The binder, an antibody Fv, covers a patch of strands and loops on a HutD/Ves family protein from Burkholderiaceae, including an arginine-bearing loop and the C-terminal tail.

Target: MKPEAAAPSSAASAAQVAVRRFEYAQLQAEPWANGNGITRTIARGSAAGHGEDTDWRVSLATLNTSARFSQFAGFERTFVLLDEGAVKLRSQEVRIDAQRGQPVHFSGDLDLWSTLSTAPVNALNVMTRRGRCGSSVSVLSGSSSIAAAPIRLLIGLSGQWSVRGGMLDGVLLGPLQGILIERSREPLDLVPLGAGAELISITIAPLSL

Starting binder: VH: QVQLQESGPGLVKPSETLSLTCTVSGFSESWRIDHWVRQAPGKGLEWLGVIYNGVTTVYNTPFTSRLTISVDTSKNQFSLKLSSVTAADTAVYYCARVTIEDGQHWGQGTLVTVSS VL: EIVLTQSPDFQSVTPKEKVTITCRASQSVGSSLHWYQQKPDQSPKLLIKHASQSVSGIPSRFSGSGSGTDFTLTINSLEAEDAATYYCQQSYSLRVTFGQGTKLEIK

Folding the sequences together gives this model.
């Protein structure tokens, strides 16, 4: 998987909270050069105070077949399988097994081959530039309150979710519907609207050490 | 509550390998960034290196030939080995961990003396 | 390597006074400059992150400013407990560096 087209910036002005809703069907599909998949970029940006450099990117990929993973030297990656099945990532030295809804973390420098138990499958990719920002990715199943952060993304995985707090009065997220929130100083309350609902919570922040 | 504790021998002979372990207790999420920093007596802070998520290492340039940072995930530990030590390697050694949810946490530091 | 140069190296100060410490970077670090306090026999403690952002649990008398290459830590109305050594630190590069330190003592 290789990033190709720049995602639209969600920033309006540097001082203001920015909120952008999105859903899978509205994201621009960018086929891979080898034909083995599609990438839909949700957002990208710089770490705070680092100009216009791309220091982080969040995307949805459709993997059509077992294939070699693109390398992204200098980035750390988090991969979340969104569909039932399994994805095995392998090299001579590395074995990573991804199950639906369980984030796996690895270096973008690795040269990995993916093996799919079923195809096609969809996955979330979160990439952050090593040494400039970091990410935390969680899959939530119960009511939660999440702290303020410079960049937050919420993506429905299953069921329906209510998002409340700050400017987000009554936002509802279903599967593969999401919201990008930048520069908010407000905590958010996340409430599932039924048993078995799952939500992906992504936090991206600049690093101080 | 995340807590870090350095452990290892306080005295190391010249030319030998300094070996330290940082044991982390408390809850931490899977994404973590682990650093080693040292401070010679009466001197400032010197960054030695980092390991990202137990996989990717970056070392301060003077140490690239002598320093190894590694992890033992089963024990929630990360370690430092510094080979071919001299008296100039006498310092208090700190470990530190950074996570998005818990911020940064430092160990209390451990003095390692290199003496012949 | 990004070199951080602090000024002054040492300052003897009176309680209640305003204290200013500067940090100059050898190349731009944007806002990826942070300030630490270290008291004798203690580990460093983060005071200010990303040039000017407050840190939970740090007294409001500590503030930071600057961007690019020139940064300032300010202590308004110094208190006796503020006697310590202060370091700037950059995270712009993959290789972290610290300034040489500024020691503050109470008169």
């Amino acid at each position: 998987m290789k990033p190709e087209a720049a995602a639209p910036s969600s920033a309006a002005s540097a001082a203001q909270v920015a909120v952008r809703r999105f859903e899978y069907a509205q994201l621009q599909a960018e086929p891979w050069a080898n034909g083995n998949g599609i990438t839909r970029t949700i957002a990208r940006g710089s770490a705070a105070g680092h100009g216009e450099d791309t220091d982080w990117r969040v995307s949805l990929a459709t993997l059509n077949t077992s294939a070699r993973f693109s390398q992204f030297a200098g980035f750390e990656r988090t991969f979340v399988l969104l569909d039932e099945g399994a994805v095995k990532l392998r090299s001579q030295e590395v074995r990573i097994d991804a199950q639906r809804g369980q984030p796996v973390h690895f270096s973008g420098d690795l040269d990995l081959w993916s093996t799919l138990s079923t195809a096609p499958v969809n996955a979330l990719n979160v990439m952050t530039r090593r040494g400039r920002c970091g990410s935390s990715v969680s899959v939530l199943s119960g009511s939660s309150s999440i702290a303020a952060a410079p960049i937050r993304l919420l993506i429905g995985l299953s069921g329906q979710w209510s998002v409340r707090g700050g400017m987000l009065d009554g936002v509802l997220l279903g599967p593969l519907q999401g919201i990008l929130i930048e520069r908010s100083r407000e905590p958010l309350d996340l409430v599932p609207l039924g048993a078995g609902a799952e939500l992906i919570s992504i936090t991206i922040a600049p690093l101080s050490l | 509550q995340v807590q870090l504790q350095e452990s290892g021998p306080g005295l190391v002979k010249p030319s030998e390998t300094l070996s330290l372990t940082c044991t982390v207790s408390g809850f931490s999420e899977s994404w973590r960034i682990d650093h080693w920093v040292r401070q010679a007596p009466g001197k400032g802070l010197e960054w030695l290196g980092v390991i990202y998520n137990g996989v990717t290492t970056v070392y301060n340039t003077p140490f690239t030939s002598r320093l190894t940072i590694s992890v033992d995930t089963s024990k929630n530990q990360f370690s430092l080995k510094l080979s071919s030590v001299t008296a100039a390697d006498t310092a208090v050694y700190y470990c530190a961990r950074v996570t998005i949810e818990d911020g940064q946490h430092w160990g209390q530091g451990t003095l390692v003396t290199v003496s012949s | 390597e990004i070199v951080l140069t602090q000024s002054p190296d040492f300052q003897s100060v009176t309680p209640k006074e305003k204290v200013t410490i500067t940090c100059r970077a050898s190349q731009s670090v944007g806002s990826s400059l942070h300030w630490y306090q270290q008291k004798p026999d203690q580990s460093p403690k983060l005071l200010i992150k990303h040039a000017s952002q407050s840190v939970s649990g740090i007294p409001s008398r500590f503030s930071g400013s600057g961007s690019g290459t020139d940064f300032t830590l300010t202590i308004n109305s110094l208190e006796a407990e503020d006697a310590a050594t202060y370091y700037c630190q950059q995270s712009y590069s993959l290789r972290v560096t610290f300034g040489q330190g500024t020691k503050l003592e109470i008169k």

The prefixes H: and L: mark the binder's heavy and light chains, and unprefixed residues are the target's. Numbering is sequential along each chain. All structures and outcomes here are model predictions, plausible but untested by experiment. Each variant is compared with the reference, the best design so far.

## Variant 1

Q: L:Leu94 rests against Arg130. What does L:Leu94Ile do?

A: Predicted affinity is much higher, and this becomes the reference. Isoleucine still meets Arg130, while H:Thr56 loses a hydrogen bond to Ser107. The contacts do not explain the gain.

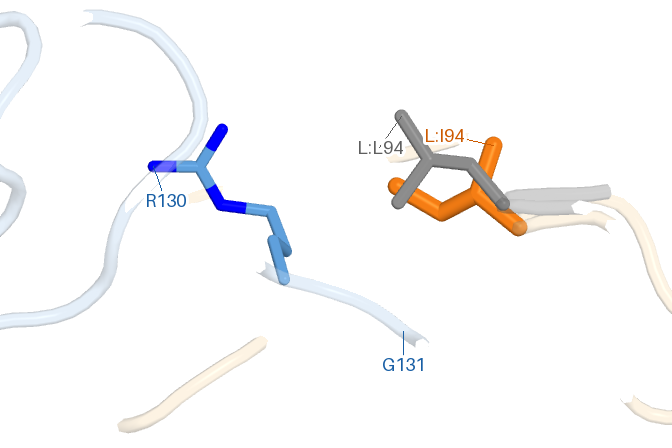
L:Leu94Ile beside Arg130 and Gly131, with the old side chain gray, the new one orange and target residues blue. Throughout, dashed lines are the polar contacts of just the one model drawn; the text follows the consensus of the predictions, so the two can differ.

## Variant 2

Q: In the reference, L:Tyr92 lies against the target's His50. How does L:Tyr92Leu fare?

A: It underperforms badly in silico. No reliable bound structure emerges, so a role for the lost aromatic ring is only a guess.

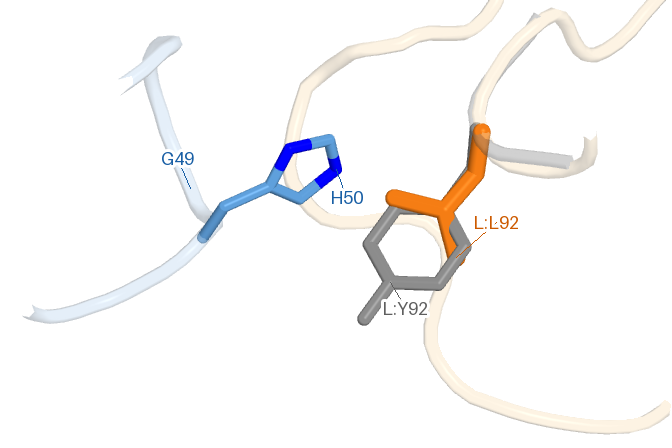
L:Tyr92Leu near Gly49 and His50, overlaid on the earlier design's pose.

## Variant 3

Q: H:Thr56 touches Arg130, and H:Ile100 covers the strand residues Gly134, Ser135, Ser136 and Thr203. What follows from H:Thr56Val with H:Ile100Leu?

A: The result is a large predicted loss. The binder cannot be placed with confidence, and neither swap can be blamed alone.

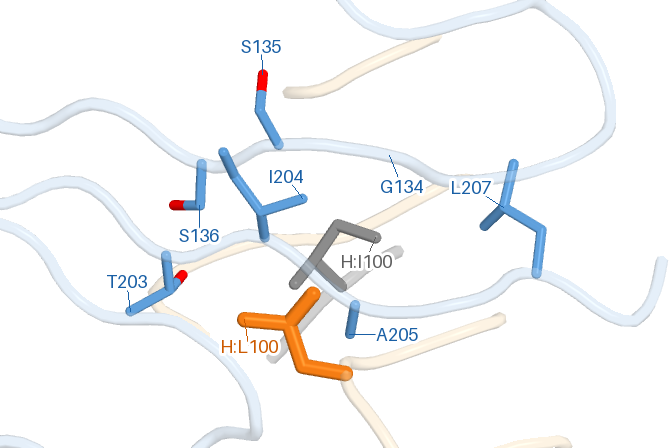
H:Ile100Leu with Gly134, Ser135, Ser136 and Thr203.

## Variant 4

Q: H:His35 hydrogen-bonds to the backbone of Leu209, and L:His34 and L:Gln89 to that of Ser208. What about H:His35Val, L:His34Gln and L:Gln89His together?

A: They are predicted to diminish binding sharply. The new residues still touch the tail, but all three hydrogen bonds vanish, probably leaving enclosed backbone groups without partners.

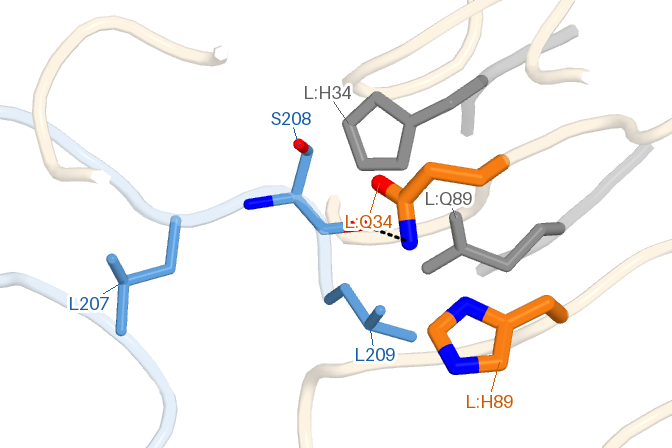
L:His34Gln and L:Gln89His around Leu207, Ser208 and Leu209.

## Variant 5

Q: H:Glu29 grazes Ser136, H:Val98 contacts Leu209, and L:Tyr92 meets His50. How do H:Glu29Asp, H:Val98Phe and L:Tyr92Lys perform?

A: Predicted affinity is far lower, with no dependable pose. Phenylalanine might crowd Leu209, but its effect is not isolated.

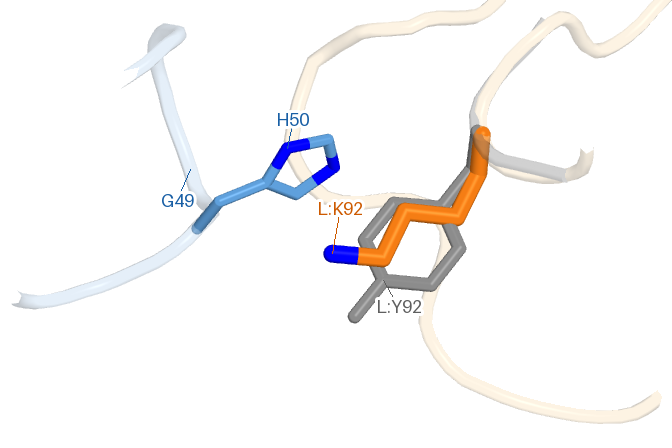
L:Tyr92Lys near Gly49 and His50, superimposed on the earlier design's pose.

## Variant 6

Q: L:Gly30 has no steady target contact, and L:Ile94 touches Arg130. What comes of L:Gly30Ser with L:Ile94Leu?

A: The pair brings a predicted gain and is carried forward. Serine brushes His50, leucine stays against Arg130, and H:Glu29 gains a hydrogen bond to Ser136. Since isoleucine beat leucine earlier, serine may be helping, though it is not tested alone.

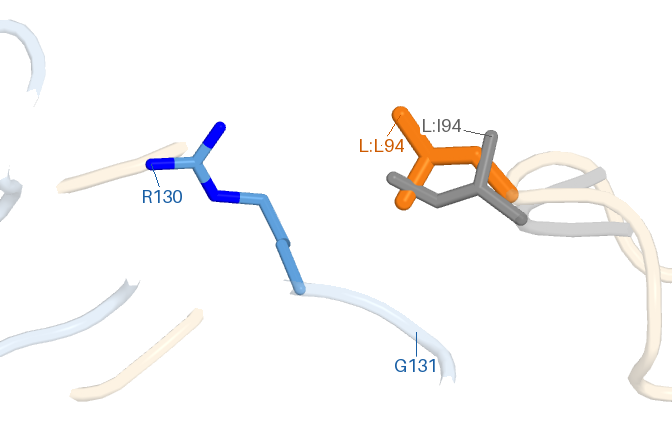
L:Ile94Leu next to Arg130 and Gly131.

## Variant 7

Q: H:Ile100 spans Gly134, Ser135, Ser136 and Thr203. What is the effect of H:Ile100Val?

A: Predicted affinity is much lower. Valine reaches the same four residues, but H:Trp31 loses contact with Leu207 and H:Gln104 with Leu209. The smaller side chain may loosen nearby packing in this background.

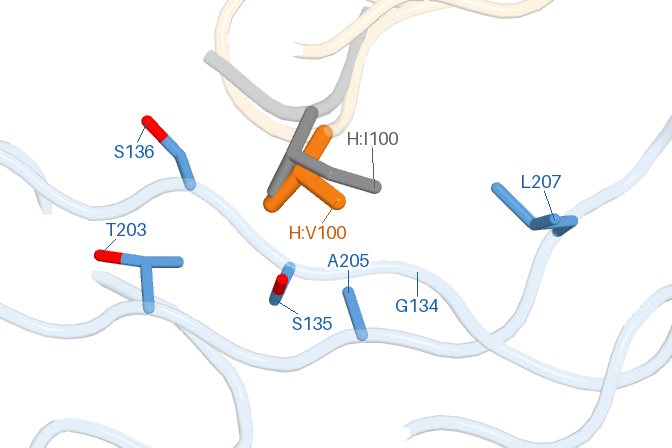
H:Ile100Val against Gly134, Ser135, Ser136 and Thr203.

## Variant 8

Q: On that same strand patch, how does H:Ile100Leu compare?

A: It underperforms the reference in silico. Leucine keeps all four neighbours, while elsewhere H:Ser30 loses a hydrogen bond to His105 and H:Trp31 gains one to the Ser135 backbone. With size unchanged, branching may be what matters.

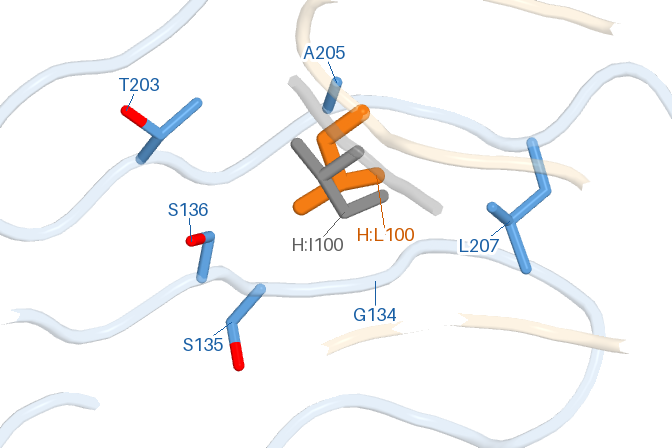
H:Ile100Leu facing Gly134, Ser135, Ser136 and Thr203.

## Variant 9

Q: H:Tyr52 touches Glu76 and Arg130 and hydrogen-bonds to the Gly131 backbone. L:Ser91 bonds to the Leu207 backbone, and L:Leu94 meets Arg130. What do H:Tyr52Asn, L:Ser91Thr and L:Leu94Phe do?

A: They produce a steep predicted loss and leave the pose uncertain. Reshaping two neighbours of Arg130 at once may spoil the fit.

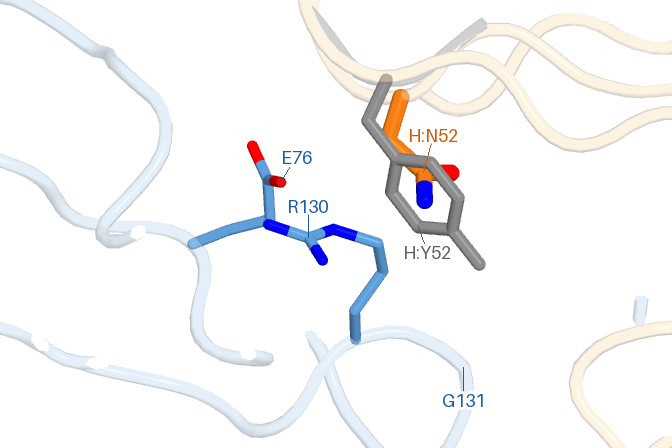
H:Tyr52Asn with Glu76, Arg130 and Gly131.

## Variant 10

Q: H:Ile100 sits on the strand patch, L:Val55 has no consistent target partner, and L:Leu94 adjoins Arg130. What happens with H:Ile100Val, L:Val55Ala and L:Leu94Glu?

A: The trio is predicted to boost binding and becomes the reference. Glutamate forms a salt bridge with Arg130, valine covers the patch except Ser136, and alanine makes no steady contact. Because valine alone fared poorly, the charge pair plausibly contributes, but this variant cannot apportion credit.

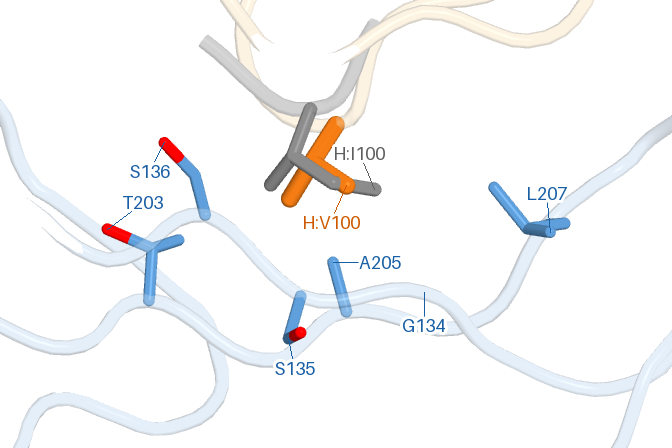
H:Ile100Val near Gly134, Ser135, Ser136 and Thr203.

## Variant 11

Q: L:Ser31 skims Ala48, and L:Glu94 pairs with Arg130. How do L:Ser31Asn and L:Glu94Ser fare?

A: Predicted affinity is lower. Asparagine still only skims Ala48, and serine touches Arg130 without a salt bridge. The missing charge is the likelier cause.

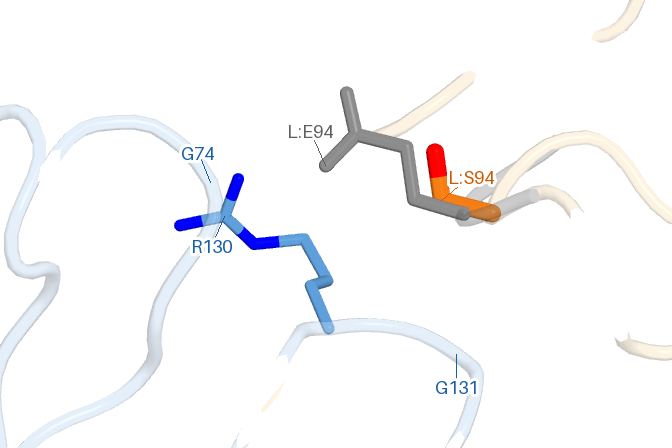
L:Glu94Ser among Gly74, Arg130 and Gly131.

## Variant 12

Q: L:Tyr92 now lies along Arg132, hydrogen-bonding to it through both backbone and side chain. What does L:Tyr92Gly change?

A: Predicted binding is about the same, and the reference stays. Glycine keeps the backbone bond, suggesting that the ring adds little in this setting.

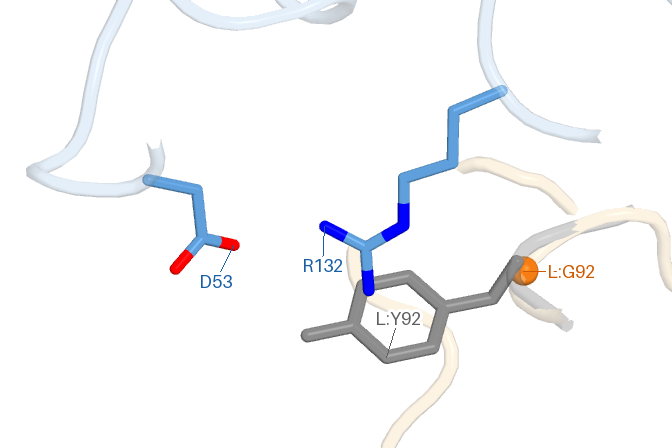
L:Tyr92Gly beside Asp53 and Arg132.

## Variant 13

Q: H:Tyr52 contacts Glu76, Arg130 and Gly131; L:Ser91 bonds to the backbones of Gly131, Arg132 and Leu207; L:Glu94 pairs with Arg130. What about H:Tyr52Arg, L:Ser91Asn and L:Glu94Asp?

A: The variant roughly ties in silico and is not kept. Aspartate preserves the salt bridge, and asparagine the bonds to Gly131 and Leu207. Arginine loses the Gly131 bond and lies near both Glu76 and Arg130, where attraction and repulsion may offset each other.

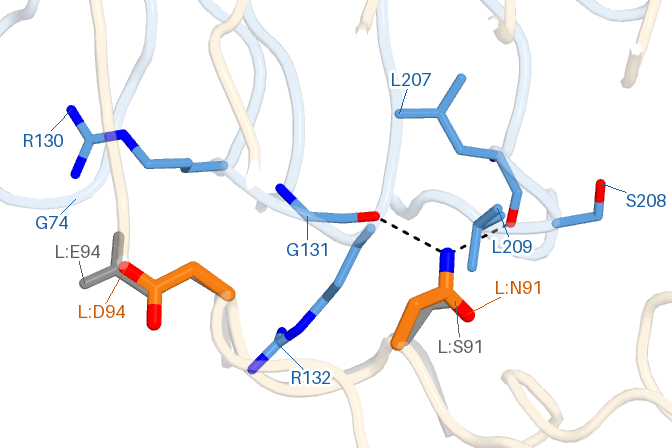
L:Ser91Asn and L:Glu94Asp with Arg130, Gly131, Arg132 and Leu207.

## Variant 14

Q: H:Tyr52 lies against Glu76 and Arg130, L:Ser30 just reaches Ala48, and L:Tyr92 holds Arg132. What results from H:Tyr52Glu, L:Ser30Asp and L:Tyr92Arg?

A: Together they give a predicted loss. L:Asp30 forms a salt bridge with Arg132, and L:Arg92 with Asp53. Yet each new residue also meets a like charge: H:Glu52 near Glu76, L:Asp30 near Asp53, and L:Arg92 near Arg132. Repulsion may outweigh the bridges.

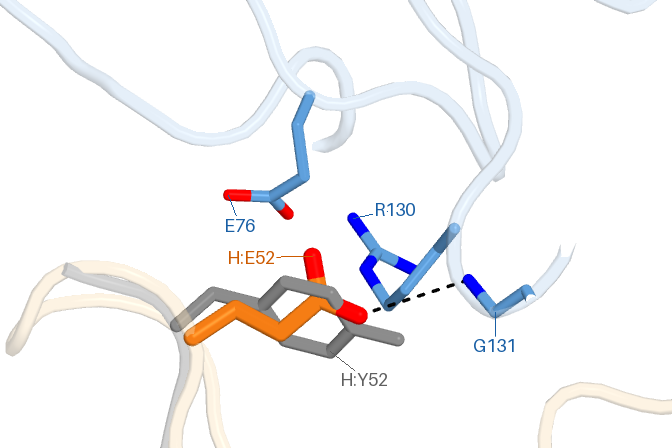
H:Tyr52Glu alongside Glu76, Arg130 and Gly131.

## Variant 15

Q: H:Glu101 hydrogen-bonds to Ser136. How does H:Glu101Tyr compare?

A: Predicted affinity is essentially unchanged, so the reference stands. Tyrosine touches Ala147 and hydrogen-bonds to Thr203, apparently an even trade.

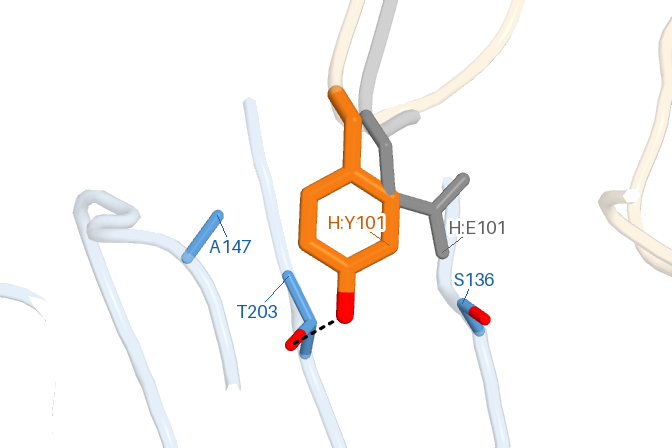
H:Glu101Tyr with Ser136, Ala147 and Thr203.

## What this target wants

The best design is variant 10, with far higher predicted affinity than the start and a confidently modelled interface. It carries H:Ile100Val, L:Gly30Ser, L:Val55Ala and L:Leu94Glu.

Final binder: VH: QVQLQESGPGLVKPSETLSLTCTVSGFSESWRIDHWVRQAPGKGLEWLGVIYNGVTTVYNTPFTSRLTISVDTSKNQFSLKLSSVTAADTAVYYCARVTVEDGQHWGQGTLVTVSS VL: EIVLTQSPDFQSVTPKEKVTITCRASQSVSSSLHWYQQKPDQSPKLLIKHASQSASGIPSRFSGSGSGTDFTLTINSLEAEDAATYYCQQSYSERVTFGQGTKLEIK

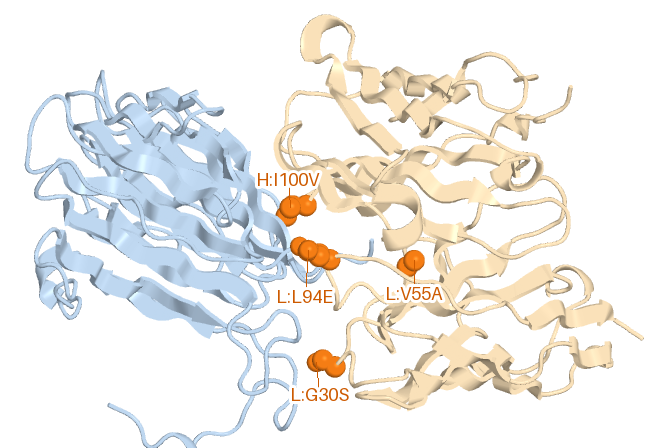
The whole final complex, with the target pale blue, the binder pale orange and side chains that differ from the start as orange spheres.

The predictions favor a binder that holds the target's tail in two ways. Polar H:His35, L:His34, L:Gln89 and L:Ser91 hydrogen-bond to its backbone, while hydrophobic H:Ile33, H:Val98, H:Trp106 and L:Val96 cradle Leu207 and Leu209.

Beside Arg130, they favor an acidic side chain at L:94, though isoleucine also does well in an earlier background. Nearby, H:Tyr52 and H:Thr56 engage both Glu76 and Arg130. The strand patch suits a beta-branched hydrophobic residue at H:100, with isoleucine preferred in single swaps and valine succeeding only alongside other changes. H:101 accepts glutamate or tyrosine. L:92 depends on context, tolerating glycine in the final design although leucine costs heavily earlier.

The models argue against stripping the tail's hydrogen bonds or putting leucine at H:100. More tentatively, since these swaps come in groups, they discourage adding bulk next to Leu209 and building salt bridges that also bring like charges together.